# Editing a nanobody against a Bradyrhizobium DUF6894 protein

The target was a DUF6894 domain-containing protein from Bradyrhizobium.

Target sequence: MRTYYFDMKDGVPARDRVGLAFASDADAIRHSELMAKQIRDRQPIGDVDRHIVIVDDLGKEIHRQAIYPGGV

Starting nanobody, numbered sequentially along the chain: QVQLQESGGGLVQAGGSLRLSCAASGIISVIITMAWYRQTPGKQRERIAIITLGGYTHYVDSVKGRFTISRDDAKNTMYLQMNSLIPEDTAVYYCNLRVYRGGRFEDFWGRGTQVTVSS

Predicted starting complex, target first:
Amino acid sequence: MRTYYFDMKDGVPARDRVGLAFASDADAIRHSELMAKQIRDRQPIGDVDRHIVIVDDLGKEIHRQAIYPGGV
Amino acid sequence: QVQLQESGGGLVQAGGSLRLSCAASGIISVIITMAWYRQTPGKQRERIAIITLGGYTHYVDSVKGRFTISRDDAKNTMYLQMNSLIPEDTAVYYCNLRVYRGGRFEDFWGRGTQVTVSS
Repeated sequence: MRTYYFDMKDGVPARDRVGLAFASDADAIRHSELMAKQIRDRQPIGDVDRHIVIVDDLGKEIHRQAIYPGGV
Repeated sequence: QVQLQESGGGLVQAGGSLRLSCAASGIISVIITMAWYRQTPGKQRERIAIITLGGYTHYVDSVKGRFTISRDDAKNTMYLQMNSLIPEDTAVYYCNLRVYRGGRFEDFWGRGTQVTVSS
């Protein structure tokens, strides 16, 4: 189990200070995908540059999940 | 505005069970996680159980196997089933929601419910 932090990409490092424990990077990534889908389902119009950023407990960025993929 | 209402606390004898509920009302955009915290006098508030959108759960070791968190998304309600209670479980229990709102993650808290376990 490792702790992962989920934050919003906007250039300022306002990190999730609590985090979530997952057994793997893949599980954390799946969580971010579900977050993005739920946000899109409730708010179908939004900032196409907004990303969920996943950072592991060693400070390494492991994934960026677009909330609105395919923006033009 | 988001409002959280906890219920199910009270006095129980050691070995007993309680079920806490946390009902959310108001305009809620997207609920990311739901969690239970507890606090004893003189100590910091501790997250003891969390449940995510995908149903992933995590517990601190002191409650693992005795407490079960669940959520009912249709009712915007989460539950904490507490079994095999011991006096050390005596605390104020708080529910927490983390939501996505206005392009940011925000936390909302209940007012707390007292659980007292007598020996």

All structures and changes in binding described here were predicted by computation, not measured.

## The three CDR loops

The first mutant combined p.Ile32Leu, p.Ile50Leu, p.Leu53Gly and p.Tyr56Arg. In the binder's CDR1, Ile32 had touched target Met35. In CDR2, Ile50 had met target Leu20, Leu53 the target helix at Leu34, Met35 and Gln38, and Tyr56 target Met1, Ala21 and Phe22.

In predicted binding, the advantage went to the parent sequence, meaning the best design so far. The mutant could not be placed reliably on the target, perhaps because it gave up too much nonpolar surface.

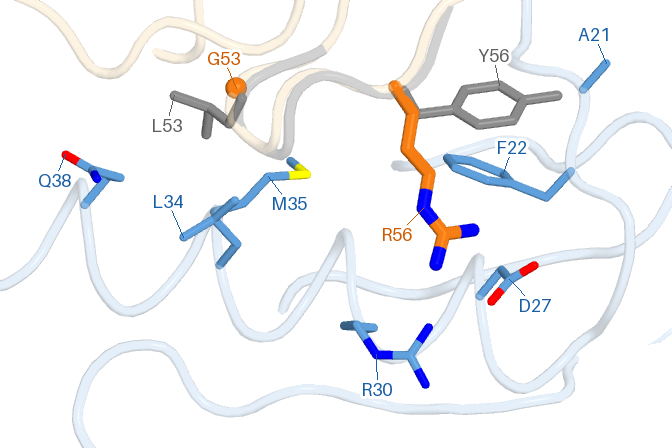
Edits p.Tyr56Arg and p.Leu53Gly are overlaid on the parent pose near target Ala21, Phe22, Leu34 and Met35, with old side chains gray, new ones orange and target residues blue. The close-ups each come from a single predicted structure, whose polar contacts are dashed; the text goes by what most predictions agree on, which may be fewer bonds.

The edit p.Arg98Gly replaced a CDR3 arginine that had formed a salt bridge with target Asp16. The sequence containing it was predicted to bind more loosely than the parent. No convincing complex emerged, suggesting that the charge pair mattered, although glycine may also have made the loop too flexible.

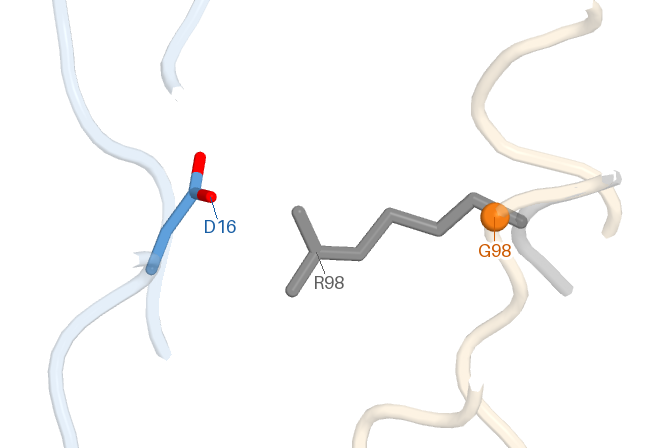
Edit p.Arg98Gly is overlaid on the parent pose beside target Asp16.

Next came p.Ile32Leu, p.Gly54Leu, p.Tyr100Asp and p.Phe105Pro. Ile32 had rested on target Met35, and Gly54 in CDR2 had grazed target Leu34. In CDR3, Tyr100 had lain against target Met8, Ile39, Gln43 and Ile67, and Phe105 against target Asp7, Met8 and Met35.

The mutant's computed affinity came out behind the parent's, with no dependable structure. Removing both aromatic rings from a largely hydrophobic patch was a plausible cause.

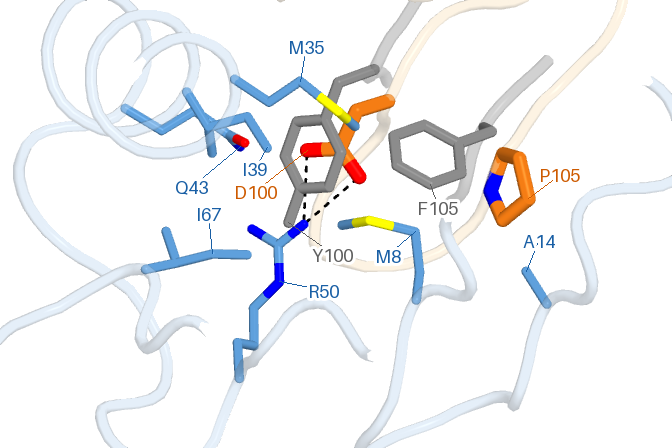
Edits p.Tyr100Asp and p.Phe105Pro are shown with target Met8, Met35, Ile39 and Ile67.

Another mutant carried p.Ile32Thr, p.Thr33Gln, p.Ile50Trp and p.Tyr56Arg. Ile32 had contacted target Met35, while Ile50 and, faintly, Thr33 in CDR1 had met target Leu20. Tyr56 had hydrogen-bonded to the target backbone at Ala21.

This binder was predicted to be looser than the parent. Its placement was uncertain, so the contacts could not show which edit was responsible.

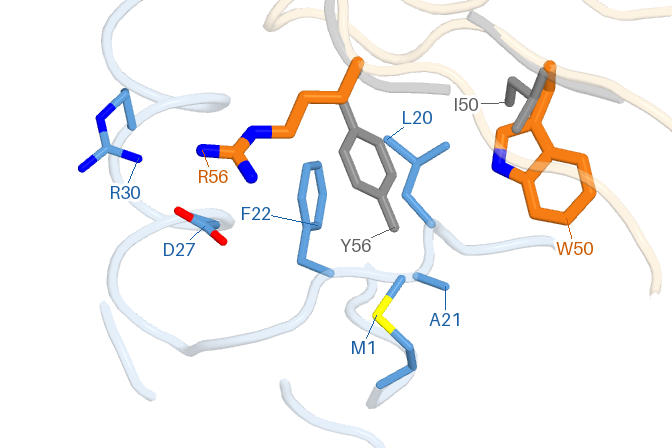
Edits p.Tyr56Arg and p.Ile50Trp are overlaid on the parent pose near target Met1, Leu20, Ala21 and Phe22.

The edit p.Phe105Leu exchanged the ring beside target Asp7, Met8 and Met35 for a smaller aliphatic side chain. With it in place, predicted binding was about the same, and the parent sequence was kept. Leu105 still reached both methionines, and binder Ser29 gained a hydrogen bond to target Gln43. An aromatic ring seemed unnecessary for covering those methionines.

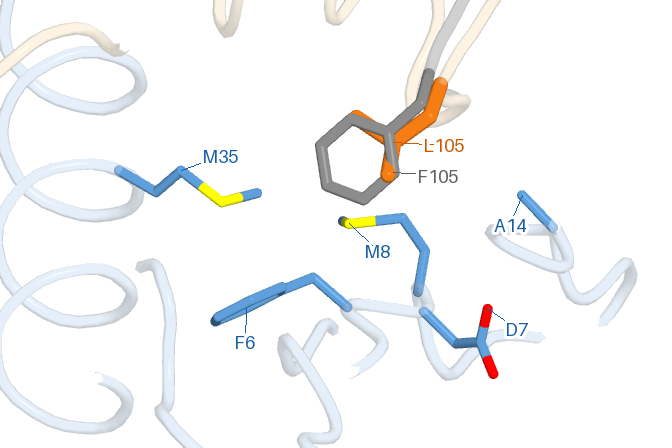
Edit p.Phe105Leu is shown with target Asp7, Met8 and Met35.

The pair p.Ile50Ala and p.Tyr100His altered the binder's contacts with target Leu20 and with the patch around target Met8 and Ile39. The prediction favored the parent and gave no trustworthy arrangement for the mutant. Alanine is shorter than isoleucine and histidine less hydrophobic than tyrosine, so either could have weakened the packing.

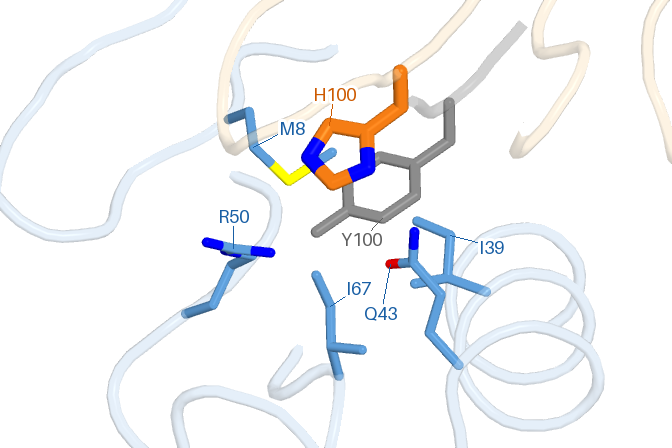
Edit p.Tyr100His is shown with target Met8, Ile39, Gln43 and Ile67.

Together, p.Tyr56Leu and p.Tyr100Asp replaced the binder tyrosines lying on target Ala21 and Phe22 and on target Met8, Ile39 and Ile67, respectively. This sequence was modelled as binding more loosely than the parent, without a clear bound structure. Burying a charged aspartate among nonpolar side chains is usually costly, though its effect was not isolated here.

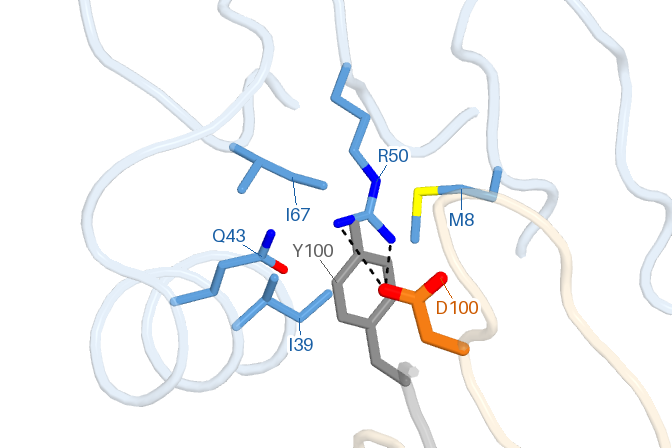
Edit p.Tyr100Asp is shown with target Met8, Ile39, Arg50 and Ile67.

## CDR1 and CDR3 around the target helix

In CDR1, p.Ser29Lys replaced a serine that had only brushed target Arg42 and Gln43. Predicted affinity came out even, and the parent stayed. Lys29 hydrogen-bonded to target Arg42 through its own backbone, which suggested that the longer side chain added little.

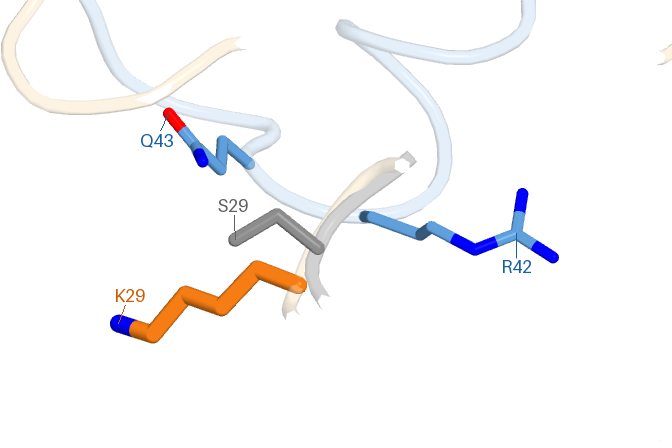
Edit p.Ser29Lys is shown with target Arg42 and Gln43.

The edits p.Arg98Lys and p.Tyr100Leu changed the binder's partner for target Asp16 and its ring against target Met8 and Ile39. The model indicated a looser binder than the parent and could not settle on its position. Positive charge and hydrophobicity had both been preserved, so shape or hydrogen bonding probably mattered at one or both sites.

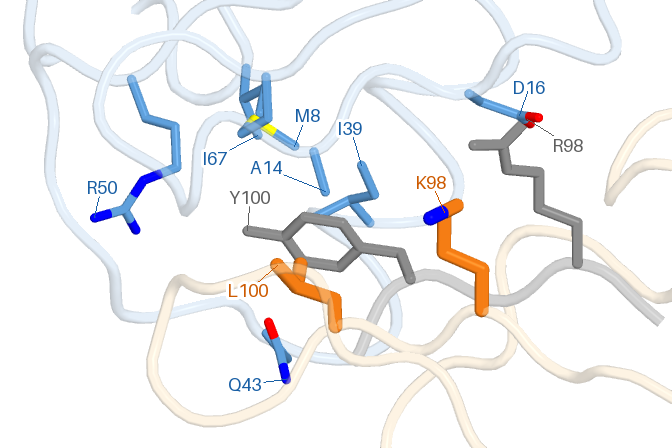
Edits p.Tyr100Leu and p.Arg98Lys are shown with target Met8, Asp16, Ile39 and Ile67.

The next pair was p.Ile32Val, where the binder had touched target Met35, and p.Tyr100Ile, where it had spanned target Met8, Ile39, Gln43 and Ile67. With these in place, predicted binding was weaker than the parent's. There was no reliable complex to inspect, but the smaller side chains may have lacked the necessary reach.

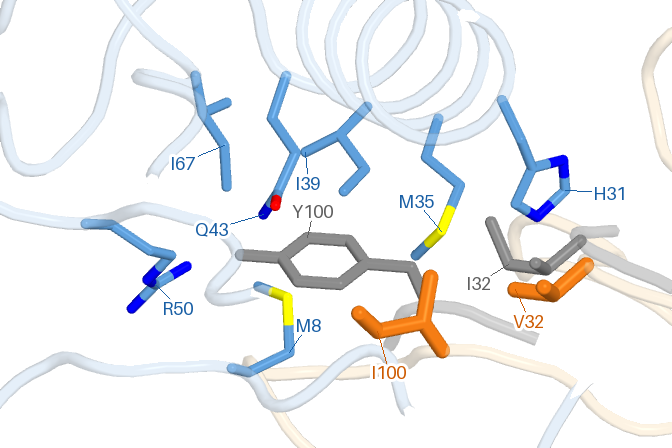
Edits p.Tyr100Ile and p.Ile32Val are shown with target Met8, Met35, Ile39 and Ile67.

The edits p.Thr33Ile and p.Arg104Gln changed binder residues that had skimmed target Leu20 and Asp10, respectively. The predicted result was a tie, so neither was carried forward. Ile33 made no lasting contact, and Gln104 grazed target Met8. Binder Val30 traded target Gln38 and Ile39 for Gln43, and binder Leu53 left target Met35, apparently at little net cost.

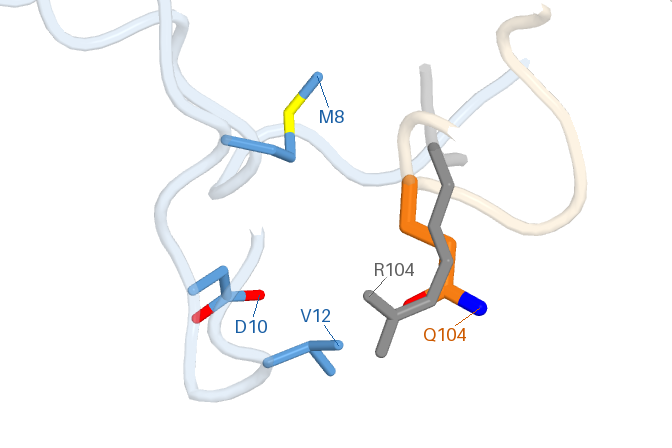
Edit p.Arg104Gln is shown with target Met8, Asp10 and Val12.

## The target strand and the interface rim

In CDR2, p.His58Gln replaced a histidine that had leaned on target Ala21. The sequence containing it was predicted to bind more tightly and became the parent sequence.

Gln58 touched target Leu20 and Ala21 and hydrogen-bonded to the Ala21 backbone, while binder Val30 and Leu53 shifted as in the previous mutant. The likely benefit came from the flexible amide, which suits the exposed backbone groups of a strand.

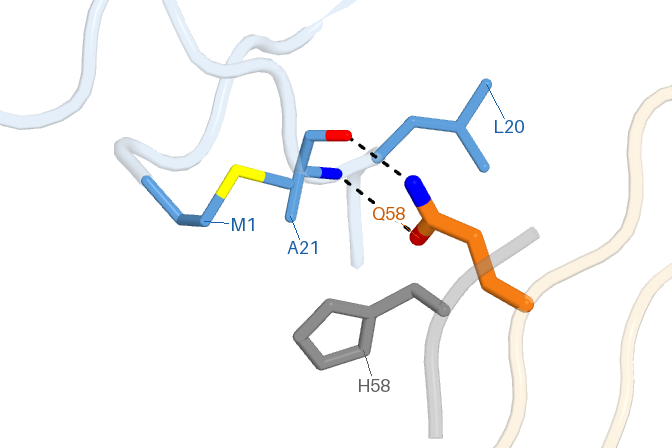
Edit p.His58Gln is shown with target Met1, Leu20 and Ala21.

On this parent came p.Ser29Gly and p.Asp107Ser. Ser29 had by then been hydrogen-bonding to target Gln43, while Asp107 in CDR3 had no regular partner on the target. Computed affinity came out ahead, and both edits joined the parent sequence.

Gly29 only brushed target Gln43, and Ser107 made no stable contact either. The contacts did not explain the gain.

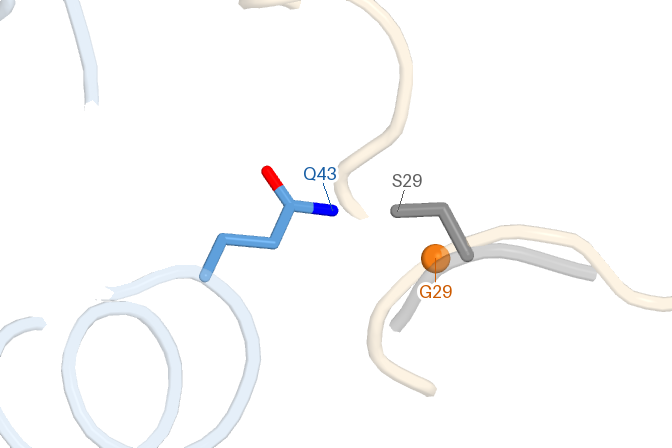
Edit p.Ser29Gly is shown with target Gln43.

## CDR2 and CDR3 along the target backbone

The edit p.Phe105Tyr added a hydroxyl to the binder ring that had lain on target Asp7 and Met8. With it in place, predicted binding was far weaker than the parent's.

Tyr105 touched target Met8 and Asp16 and hydrogen-bonded to the backbone of target Phe6. Binder Arg98 lost its own bond to that backbone and the salt bridge it had made with target Asp7 in this parent. The tyrosine may have competed with the arginine for the same site.

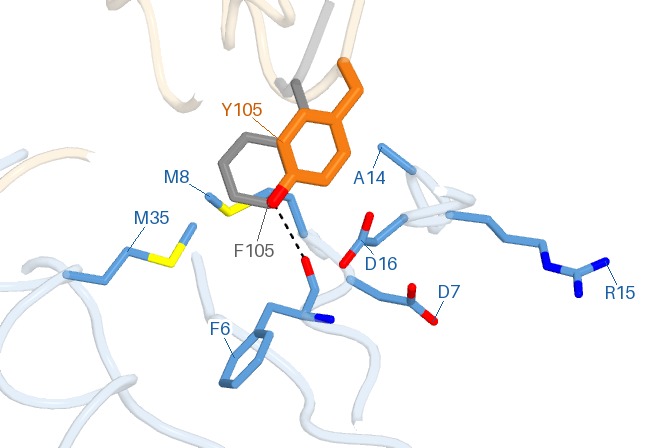
Edit p.Phe105Tyr is shown with target Phe6, Asp7, Met8 and Asp16.

In CDR2, p.Thr52Lys replaced a threonine nestled against target Leu20 and His31. In predicted binding, the parent had a large advantage.

Lys52 lay along target Leu20 and Phe22 and hydrogen-bonded to the target's Ala21 backbone. Binder Tyr56 lost its bond there, and binder Ile32 and Ile50 lost their contacts with target Ile39 and Leu20, respectively. In this setting, the long lysine seemed to displace more than it supplied.

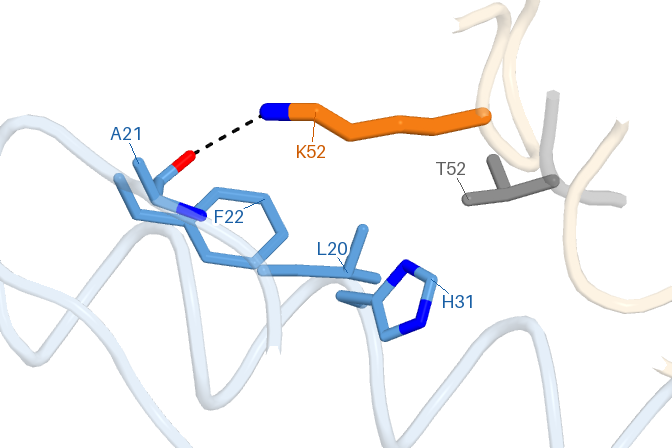
Edit p.Thr52Lys is shown with target Leu20, Ala21, Phe22 and His31.

The next mutant combined p.Thr52Lys with p.Tyr56Ile, p.Glu106Val and p.Ser107Glu. Thr52 had met target Leu20 and His31, and Tyr56 target Ala21 and Phe22, while Glu106 and Ser107 had no consistent contacts. This sequence was predicted to bind far more loosely than the parent.

Lys52 again bonded to target Ala21, Ile56 and Val106 found no firm partners, and Glu107 grazed target Val18. Binder Arg98 lost its salt bridge to target Asp7. Replacing the neighboring tyrosine did not appear sufficient to make the lysine pay off.

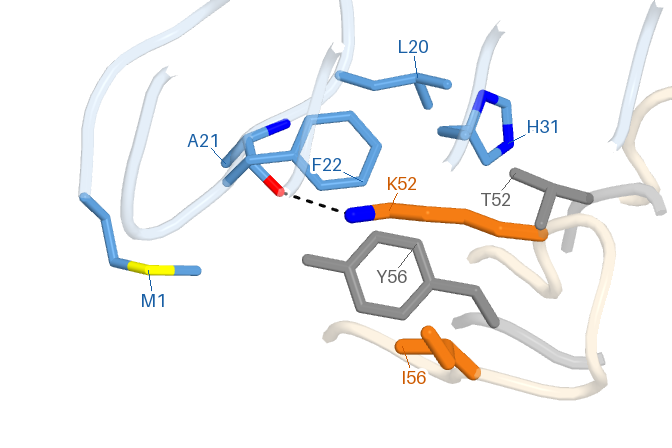
Edits p.Thr52Lys and p.Tyr56Ile are shown with target Leu20, Ala21, Phe22 and His31.

The edit p.Arg98Gly was then made in the current parent, where the arginine had engaged the target's Phe6 backbone, Asp7 and Val18. Predicted affinity came out behind. Gly98 kept none of those contacts, and binder Gly103 lost a backbone hydrogen bond to target Arg50, consistent with the arginine helping to anchor CDR3.

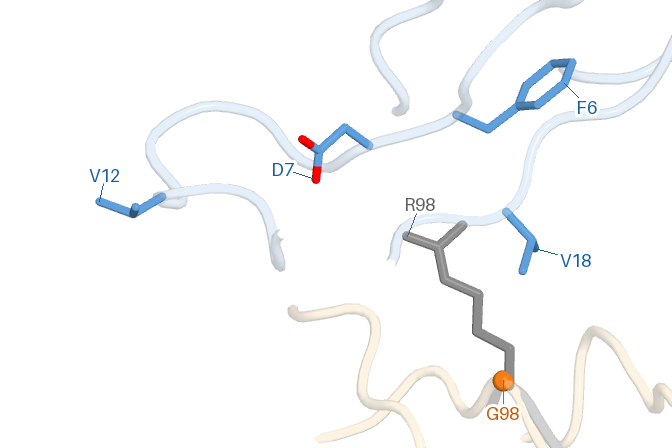
Edit p.Arg98Gly is shown with target Phe6, Asp7 and Val18.

Another mutant combined p.Thr33Ser, p.Thr52Lys, p.Tyr56Ser and p.Phe105Tyr. Thr33 had skimmed target Val18, Thr52 had met target Leu20 and His31, Tyr56 target Ala21 and Phe22, and Phe105 target Asp7 and Met8. This binder was predicted to be tighter, and it became the parent sequence.

The nanobody shifted on the target. Lys52 bonded to the target backbone at Ala21, and Tyr105 did so at Phe6 while touching target Arg15, Asp16 and Met35. Both new serines made only light contact. Binder Gly29 gained a backbone bond to target Arg42, and binder Val30 returned to target Gln38 and Ile39, although the binder's framework Arg47 lost its bond to target Gly19.

Two edits that had each been very unfavorable alone thus belonged to a favorable set. The shift may have made room for both, with binder Arg98 now pairing with target Asp16, but no single edit could be credited.

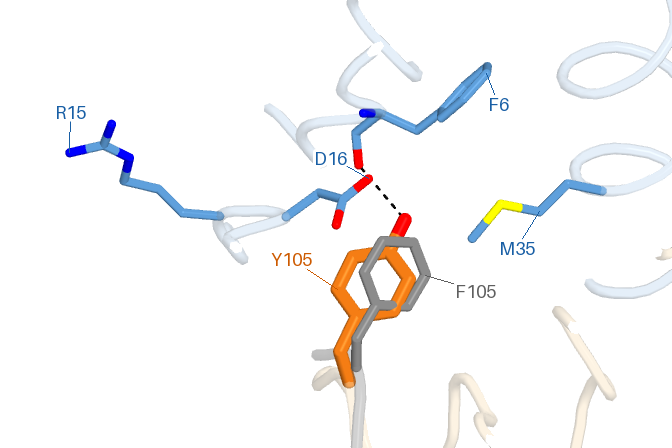
Edit p.Phe105Tyr is shown with target Phe6, Arg15, Asp16 and Met35, with the earlier binder overlaid on the mutant's pose.

The edit p.Arg98Glu reversed the charge of the binder residue that had paired with target Asp16 and rested on target Val18. With it in place, predicted binding was far weaker than the parent's, and no credible complex formed. Repulsion between the glutamate and target Asp16 was a likely reason.

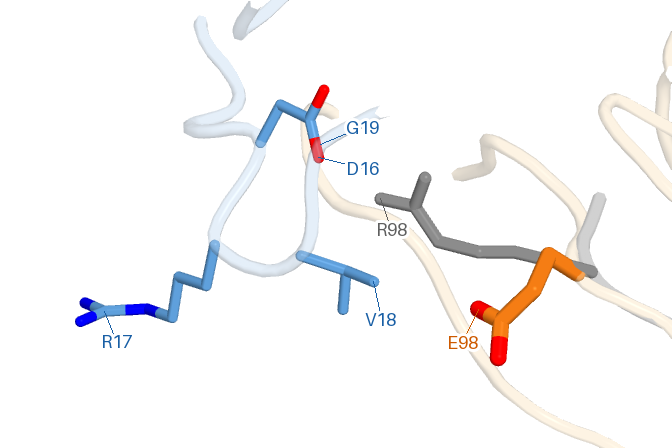
Edit p.Arg98Glu is overlaid on the parent pose near target Asp16, Arg17 and Val18.

## The whole interface

The best design carried p.Ser29Gly, p.Thr33Ser, p.Thr52Lys, p.Tyr56Ser, p.His58Gln, p.Phe105Tyr and p.Asp107Ser. Its predicted binding was far better than the starting nanobody's, and its interface was modelled with confidence.

Best sequence: QVQLQESGGGLVQAGGSLRLSCAASGIIGVIISMAWYRQTPGKQRERIAIIKLGGSTQYVDSVKGRFTISRDDAKNTMYLQMNSLIPEDTAVYYCNLRVYRGGRYESFWGRGTQVTVSS

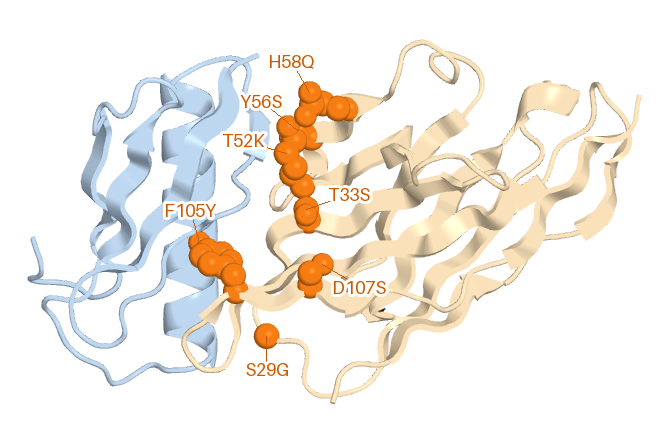
The whole complex is shown with the target pale blue, the binder pale orange and the side chains that differ from the start as orange spheres.

In the binder's CDR3, the predictions favored arginine at 98, within reach of a target aspartate, and disfavored glycine and especially glutamate there. They also favored keeping Tyr100 against target Met8, Met35 and Ile39, where it could hydrogen-bond to target Arg50. Every mutant with aspartate, histidine, leucine or isoleucine at 100 fared worse, though each carried other edits.

Along the target helix, the favored design kept hydrophobic side chains at binder Val30, Ile32 and Leu53. Near the target strand, glutamine was preferred to histidine at binder position 58, although after the shift it touched only target Met1.

Finally, the predictions favored binder Lys52 and Tyr105 as hydrogen-bond partners for the target backbone at Ala21 and Phe6, but only in the combination that included small serines at binder positions 33 and 56. They argued against adding either alone, where each appeared to take a backbone bond away from a neighbor.